# Side-chain choices in a minibinder against a RelE/StbE toxin

The starting design is a 78-residue minibinder that lays two helices against a bacterial type II toxin-antitoxin mRNA interferase toxin of the RelE/StbE family.

Target sequence: MYTLSWSNGFRRGFKKATRKDPVLQEKIFSALEKLSREPFDPSLKAHKLHGKLIGLWACQVEYDCRIVFTFDKDPDSGKDLIVLVDIGKHDEVY

Starting binder: NPPIRATEEYKRVLIKGIRFAVKTENGQMLETFAEFIVELFKPEDIEKFIEIVKKHAEEDPRFNIFLEILDEKIKEHQ

The two are predicted to dock like this:
Amino acid sequence: MYTLSWSNGFRRGFKKATRKDPVLQEKIFSALEKLSREPFDPSLKAHKLHGKLIGLWACQVEYDCRIVFTFDKDPDSGKDLIVLVDIGKHDEVY
Amino acid sequence: NPPIRATEEYKRVLIKGIRFAVKTENGQMLETFAEFIVELFKPEDIEKFIEIVKKHAEEDPRFNIFLEILDEKIKEHQ
């Protein structure tokens, strides 16, 4: 199980994406729960990014909404982390 | 951006997120939800939502952690 670390970019993207869209907000929570438990669940379509975004991953919340994240480890606790880097439309996160 | 009305669907979805965050002890999520609520919703909707969270805290005391964070954010936003 991974601890989710919410970066400032992700927090800002989350607020922007869900401001008037509780349906999307619920889908994001479902994706985050899966991501923390099973990041390679096929429904997430998690995949490595390339080019300028090498070292990052993306997974899908819905057709036009993606979460950008990376794996890390908390140096203090040794817990496995997923660092949530950004969220939004394909054009906005890539 | 001007405040909006918090629909019943919005409030139910936020409770789902808060439950996940308290279960996983994720303070960053709780802080983000508190910021979201105080920045986005009209004051009377915030007060109504507090009462909903208090009811959940009667069954699951971990919701009190969120109430404390929300209270701090309300004071900071004033």

Binder helix 1 runs along target Pro22, Glu26 and Phe29, while helix 2 covers target Trp6 and pairs glutamates with target Arg11 and Lys15. Residues belong to the binder unless marked as the target's. Every structure and binding verdict here is computed, not measured.

## 1. Positions 1, 13 and 39

Are threonine in place of Asn1, serine in place of Val13 and methionine in place of Glu39 worth keeping? Yes, predicted binding improves, and this mutant becomes the working design. Where valine only packed, Ser13 hydrogen-bonds to target Gln25 and nearby backbone. That may outweigh Glu39's lost salt bridge and Thr1's fainter contact with target Arg19, though no substitution is tested alone.

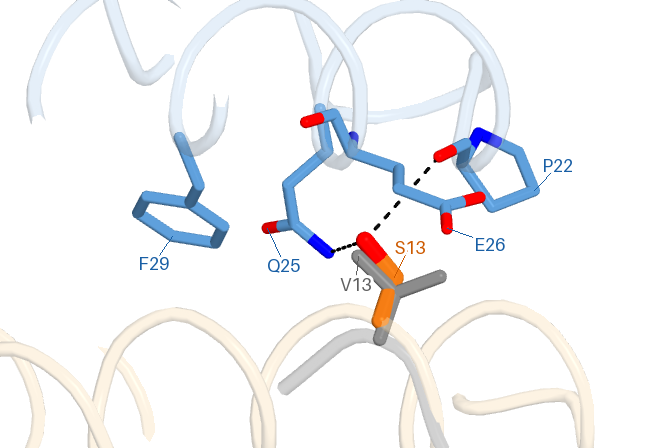
Serine (new, orange) in place of Val13 (old, gray), with target Pro22, Gln25, Glu26 and Phe29 (blue). Each close-up shows one of several predicted models, with close polar atoms joined by dashes; the text counts only contacts that most of the models share.

## 2. Positions 9 and 10

With isoleucine in place of Glu9 and asparagine in place of Tyr10, is affinity gained or lost? Predicted affinity falls sharply, and no reliable pose emerges. Losing the ring that lay against target Arg19 and Gln25 is a plausible cause.

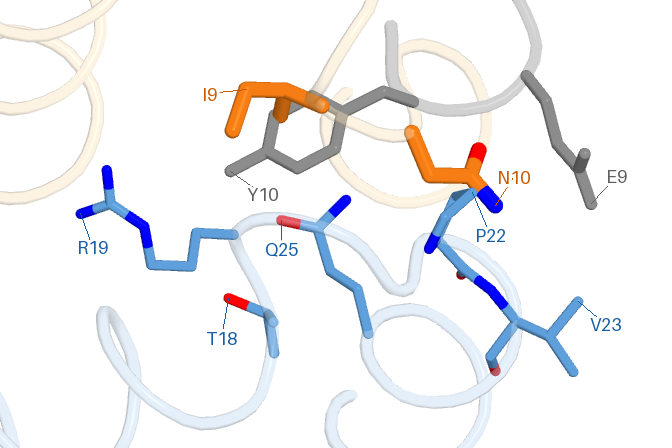
Ile9 and Asn10 overlaid on the earlier pose, near target Arg19, Pro22 and Gln25.

## 3. Positions 20, 26 and 29

Do histidine in place of Phe20, tyrosine in place of Asn26 and valine in place of Met29 undermine the working design? Yes, modelled binding suffers badly, and placement becomes uncertain. Phe20 and Asn26 held target Leu4, and Met29 rested on target Trp6; disturbing any of them could be responsible.

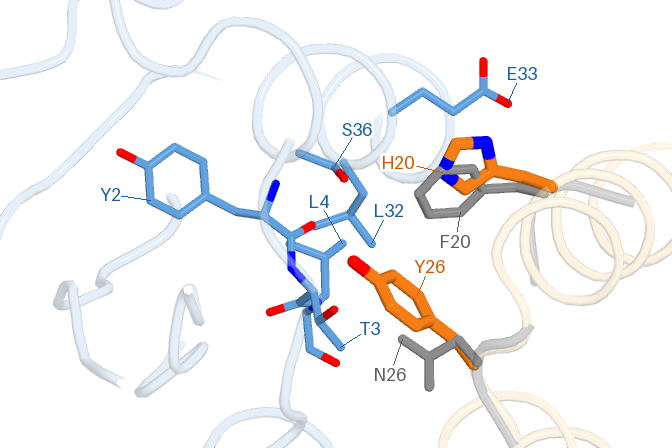
His20 and Tyr26 overlaid on the earlier pose, near target Leu4 and Glu33.

## 4. Position 39

Is glutamate in place of Met39 worth adopting? Yes, predicted binding improves, and it is kept. Methionine had no lasting partner, whereas glutamate restores the salt bridge to target Lys15, which probably explains its edge over methionine.

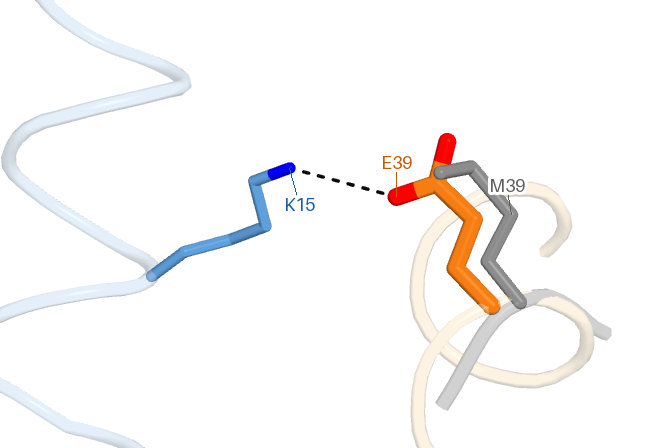
Glutamate in place of Met39, beside target Lys15.

## 5. Positions 2 and 36

Does affinity rise or fall with tyrosine in place of Pro2 and valine in place of Phe36? It is predicted to fall. Position 2 keeps its backbone hydrogen bond to target Arg19, so suspicion rests on Val36. It only grazes target Lys15, where the larger ring also covered target Trp6, Arg11 and Phe14.

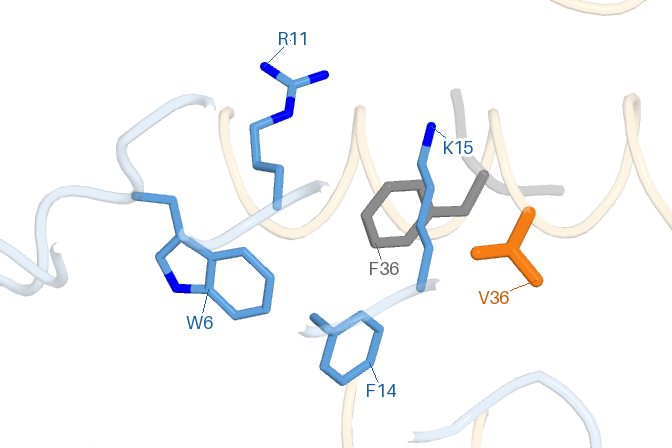
Valine in place of Phe36, with target Trp6, Arg11, Phe14 and Lys15.

## 6. Positions 33 and 40

Do isoleucine in place of Phe33 and threonine in place of Leu40 set the working design back? No, they build on its predicted binding, and both carry forward. Ile33 keeps target Phe29 but releases target Trp6, while Thr40 trades packing on target Lys15 for a hydrogen bond to target Arg19. Tyr10 also gains bonds to the target backbone, so the benefit may be partly indirect.

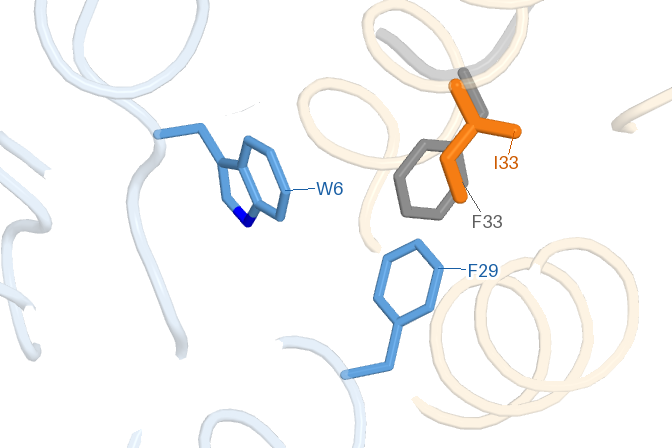
Isoleucine in place of Phe33, with target Trp6 and Phe29.

## 7. Positions 12, 16 and 17

Would alanines in place of Arg12 and Lys16, with tyrosine in place of Gly17, be worth keeping? No, predicted binding declines steeply, leaving no trustworthy pose. Alanines cannot reproduce the salt bridge to target Glu26 or the hydrogen bond to target Ser30, and tyrosine may crowd target Phe29.

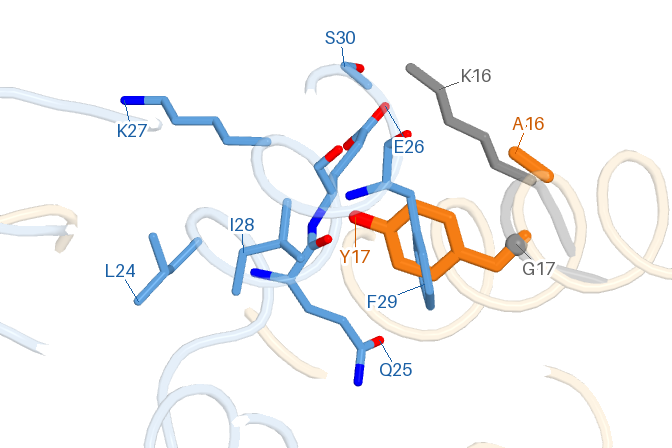
Ala16 and Tyr17 overlaid on the earlier pose, near target Phe29 and Ser30.

## 8. Positions 9, 28 and 36

Is affinity gained or lost with methionine in place of Glu9, aspartate in place of Gln28 and tyrosine in place of Phe36? The mutant loses predicted affinity. Met9 and Tyr36 still pack, but Asp28 exchanges a hydrogen bond to the backbone of target Trp6 for a salt bridge to target Arg11. Glu31 and Thr32 lose their bonds to that arginine, suggesting competition for it.

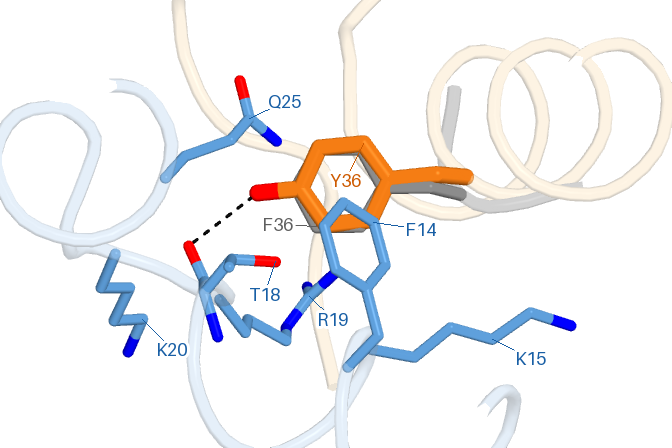
Tyrosine in place of Phe36, with target Phe14, Lys15 and Thr18.

## 9. Positions 12 and 13

Do asparagine in place of Arg12 and aspartate in place of Ser13 undercut the working design? Yes, predicted binding is far weaker, with no dependable pose. The mutant removes a positive partner of target Glu26 and sets a negative charge nearby, probably causing repulsion.

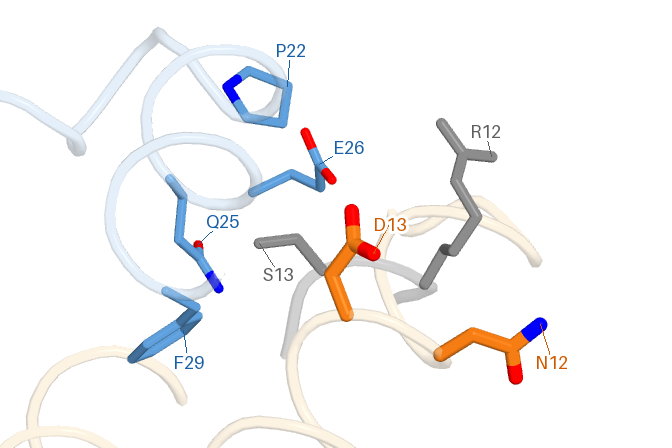
The Asn12 and Asp13 substitutions, with target Gln25 and Glu26.

## 10. Positions 35 and 36

Should tryptophan in place of Glu35 and glutamine in place of Phe36 be kept? No, computed binding drops heavily. Trp35 forfeits salt bridges to target Arg11 and Lys15, and Gln36 replaces broad packing with a hydrogen bond to target Thr18. Both losses plausibly contribute.

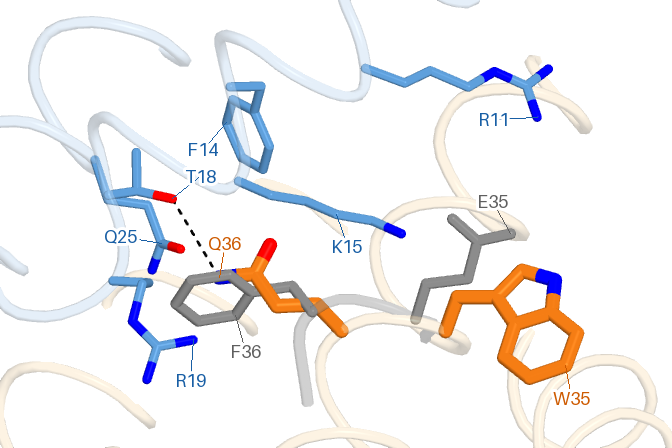
The Trp35 and Gln36 substitutions, with target Arg11, Lys15 and Thr18.

## 11. Positions 12 and 17

Which way does affinity move with lysine in place of Arg12 and aspartate in place of Gly17? It is predicted to plunge, and the pose is unresolved. Lysine preserves the positive charge, so the likelier culprit is aspartate, which adds bulk and charge beside target Phe29.

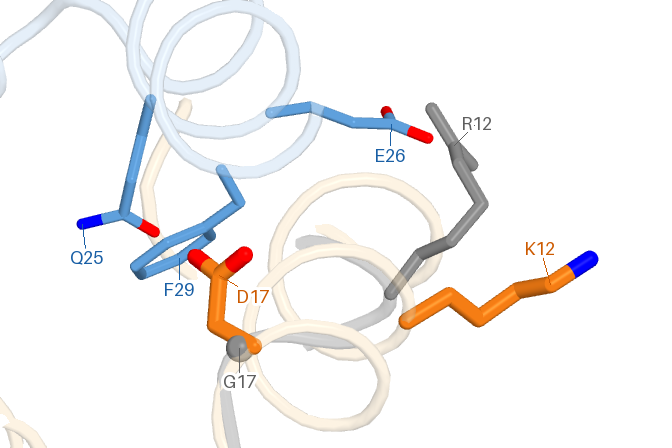
Lys12 and Asp17 overlaid on the earlier pose, near target Glu26 and Phe29.

## 12. Position 9

Does arginine in place of Glu9 undermine the working design? No, predicted binding keeps pace, though Glu9 stays. Both side chains lean on target Pro22, and arginine also reaches target Val23, so charge seems unimportant here.

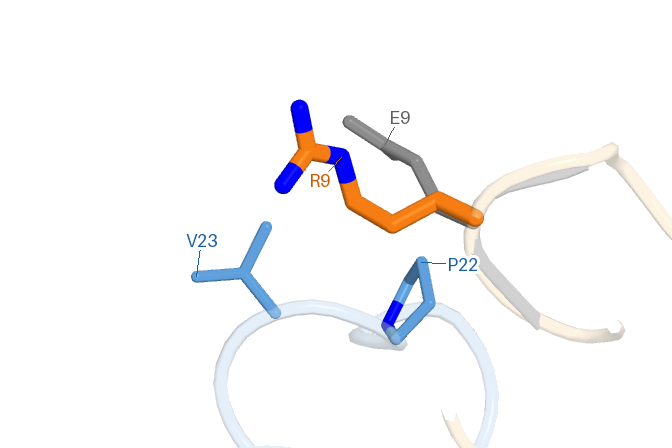
Arginine in place of Glu9, with target Pro22 and Val23.

## 13. Positions 9, 12 and 31

Are tyrosine in place of Glu9, methionine in place of Arg12 and lysine in place of Glu31 worth adopting? No, predicted binding declines. Tyr9 adds a hydrogen bond to the backbone of target Lys20, apparently too little to offset the lost salt bridges from Arg12 to target Glu26 and from Glu31 to target Arg11.

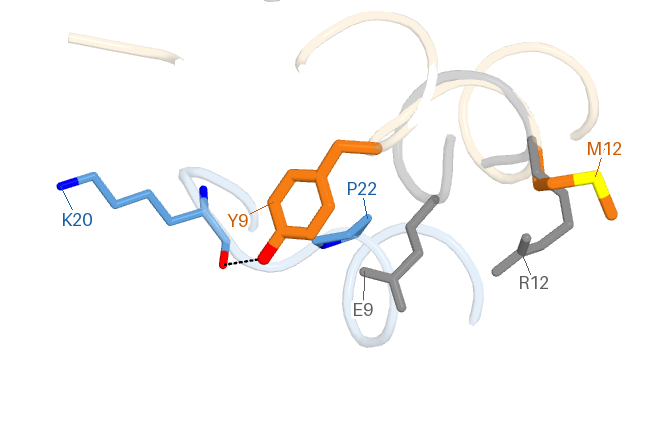
Tyr9 and Met12 near target Lys20 and Pro22, with the old binder overlaid on the new pose.

## 14. Positions 8, 10 and 13

Do proline in place of Glu8, phenylalanine in place of Tyr10 and alanine in place of Ser13 raise or lower affinity? Neither; predicted affinity is about conserved, and the working design stands. Position 8 has no stable contact either way. Phe10 and Ala13 shed hydrogen bonds yet still pack around target Gln25, suggesting that shape matters more than the hydroxyls.

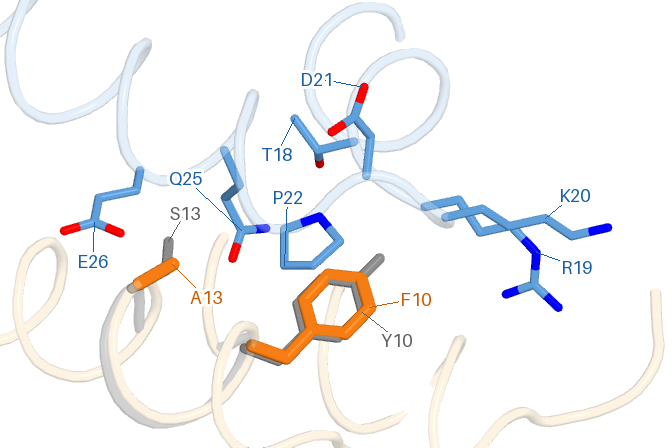
The Phe10 and Ala13 substitutions, with target Pro22, Gln25 and Glu26.

## 15. Positions 12 and 24

Do histidine in place of Arg12 and methionine in place of Thr24 weaken the working design? No, modelled binding stays about level, and neither is adopted. His12 holds target Glu26 by a hydrogen bond while Lys16 takes up the salt bridge, perhaps compensating. Met24 packs more fully on target Met1, without evident benefit.

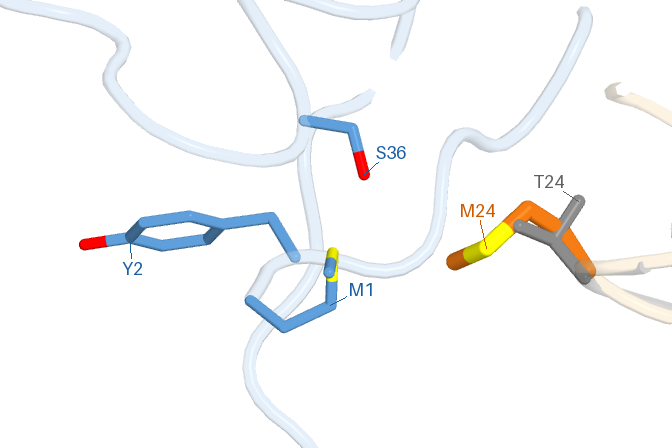
Methionine in place of Thr24, with target Met1, Tyr2 and Ser36.

## 16. Position 39

Is isoleucine in place of Glu39 worth keeping? Not especially; predicted binding barely changes, so Glu39 remains. The salt bridge to target Lys15 gives way to a hydrogen bond from Ile39's backbone to target Arg19. The bridge thus seems dispensable, although the contacts do not clearly explain why isoleucine matches glutamate when methionine falls short.

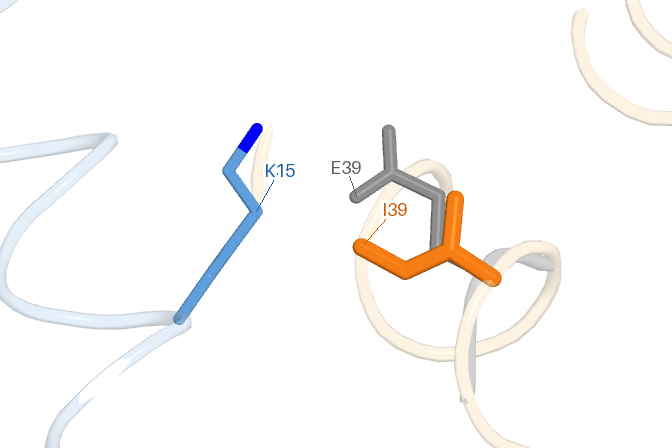
Isoleucine in place of Glu39, beside target Lys15.

## What this target wants

The best design is mutant 6, predicted to bind far better than the start. It carries Thr1, Ser13, Ile33 and Thr40, with the original Glu39 restored.

Final binder: TPPIRATEEYKRSLIKGIRFAVKTENGQMLETIAEFIVETFKPEDIEKFIEIVKKHAEEDPRFNIFLEILDEKIKEHQ

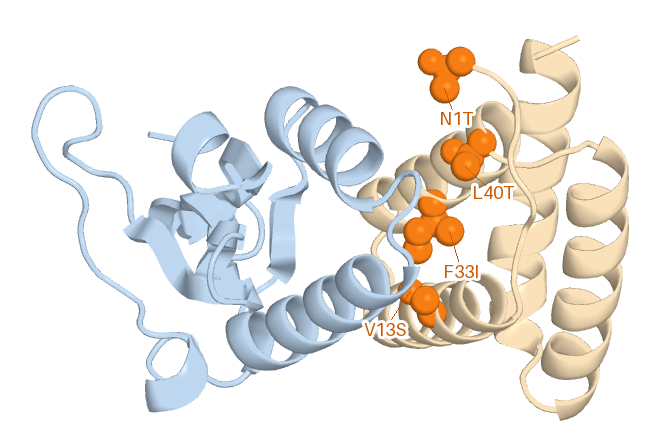
The final complex, with the target pale blue, the binder pale orange and side chains that differ from the start as orange spheres.

On helix 1, the predictions favor an aromatic ring at position 10 and a small, uncharged residue at 13, both against target Gln25. They also favor a partner for target Glu26 at 12, glycine at 17 beside target Phe29, and Phe20 against target Leu4. Position 9 tolerates either charge.

On helix 2, they favor Gln28 and Met29 over target Trp6, glutamates at 31 and 35 facing the patch formed by target Arg11 and Lys15, phenylalanine at 36, and Ile33 together with Thr40. Position 39 accepts glutamate or isoleucine.

Most of these preferences are inferred from combined substitutions. Within that limit, the predictions favor avoiding aspartate at 13, bulk or charge at 17, loss of the rings at 10 and 36, and removal of several salt bridges at once.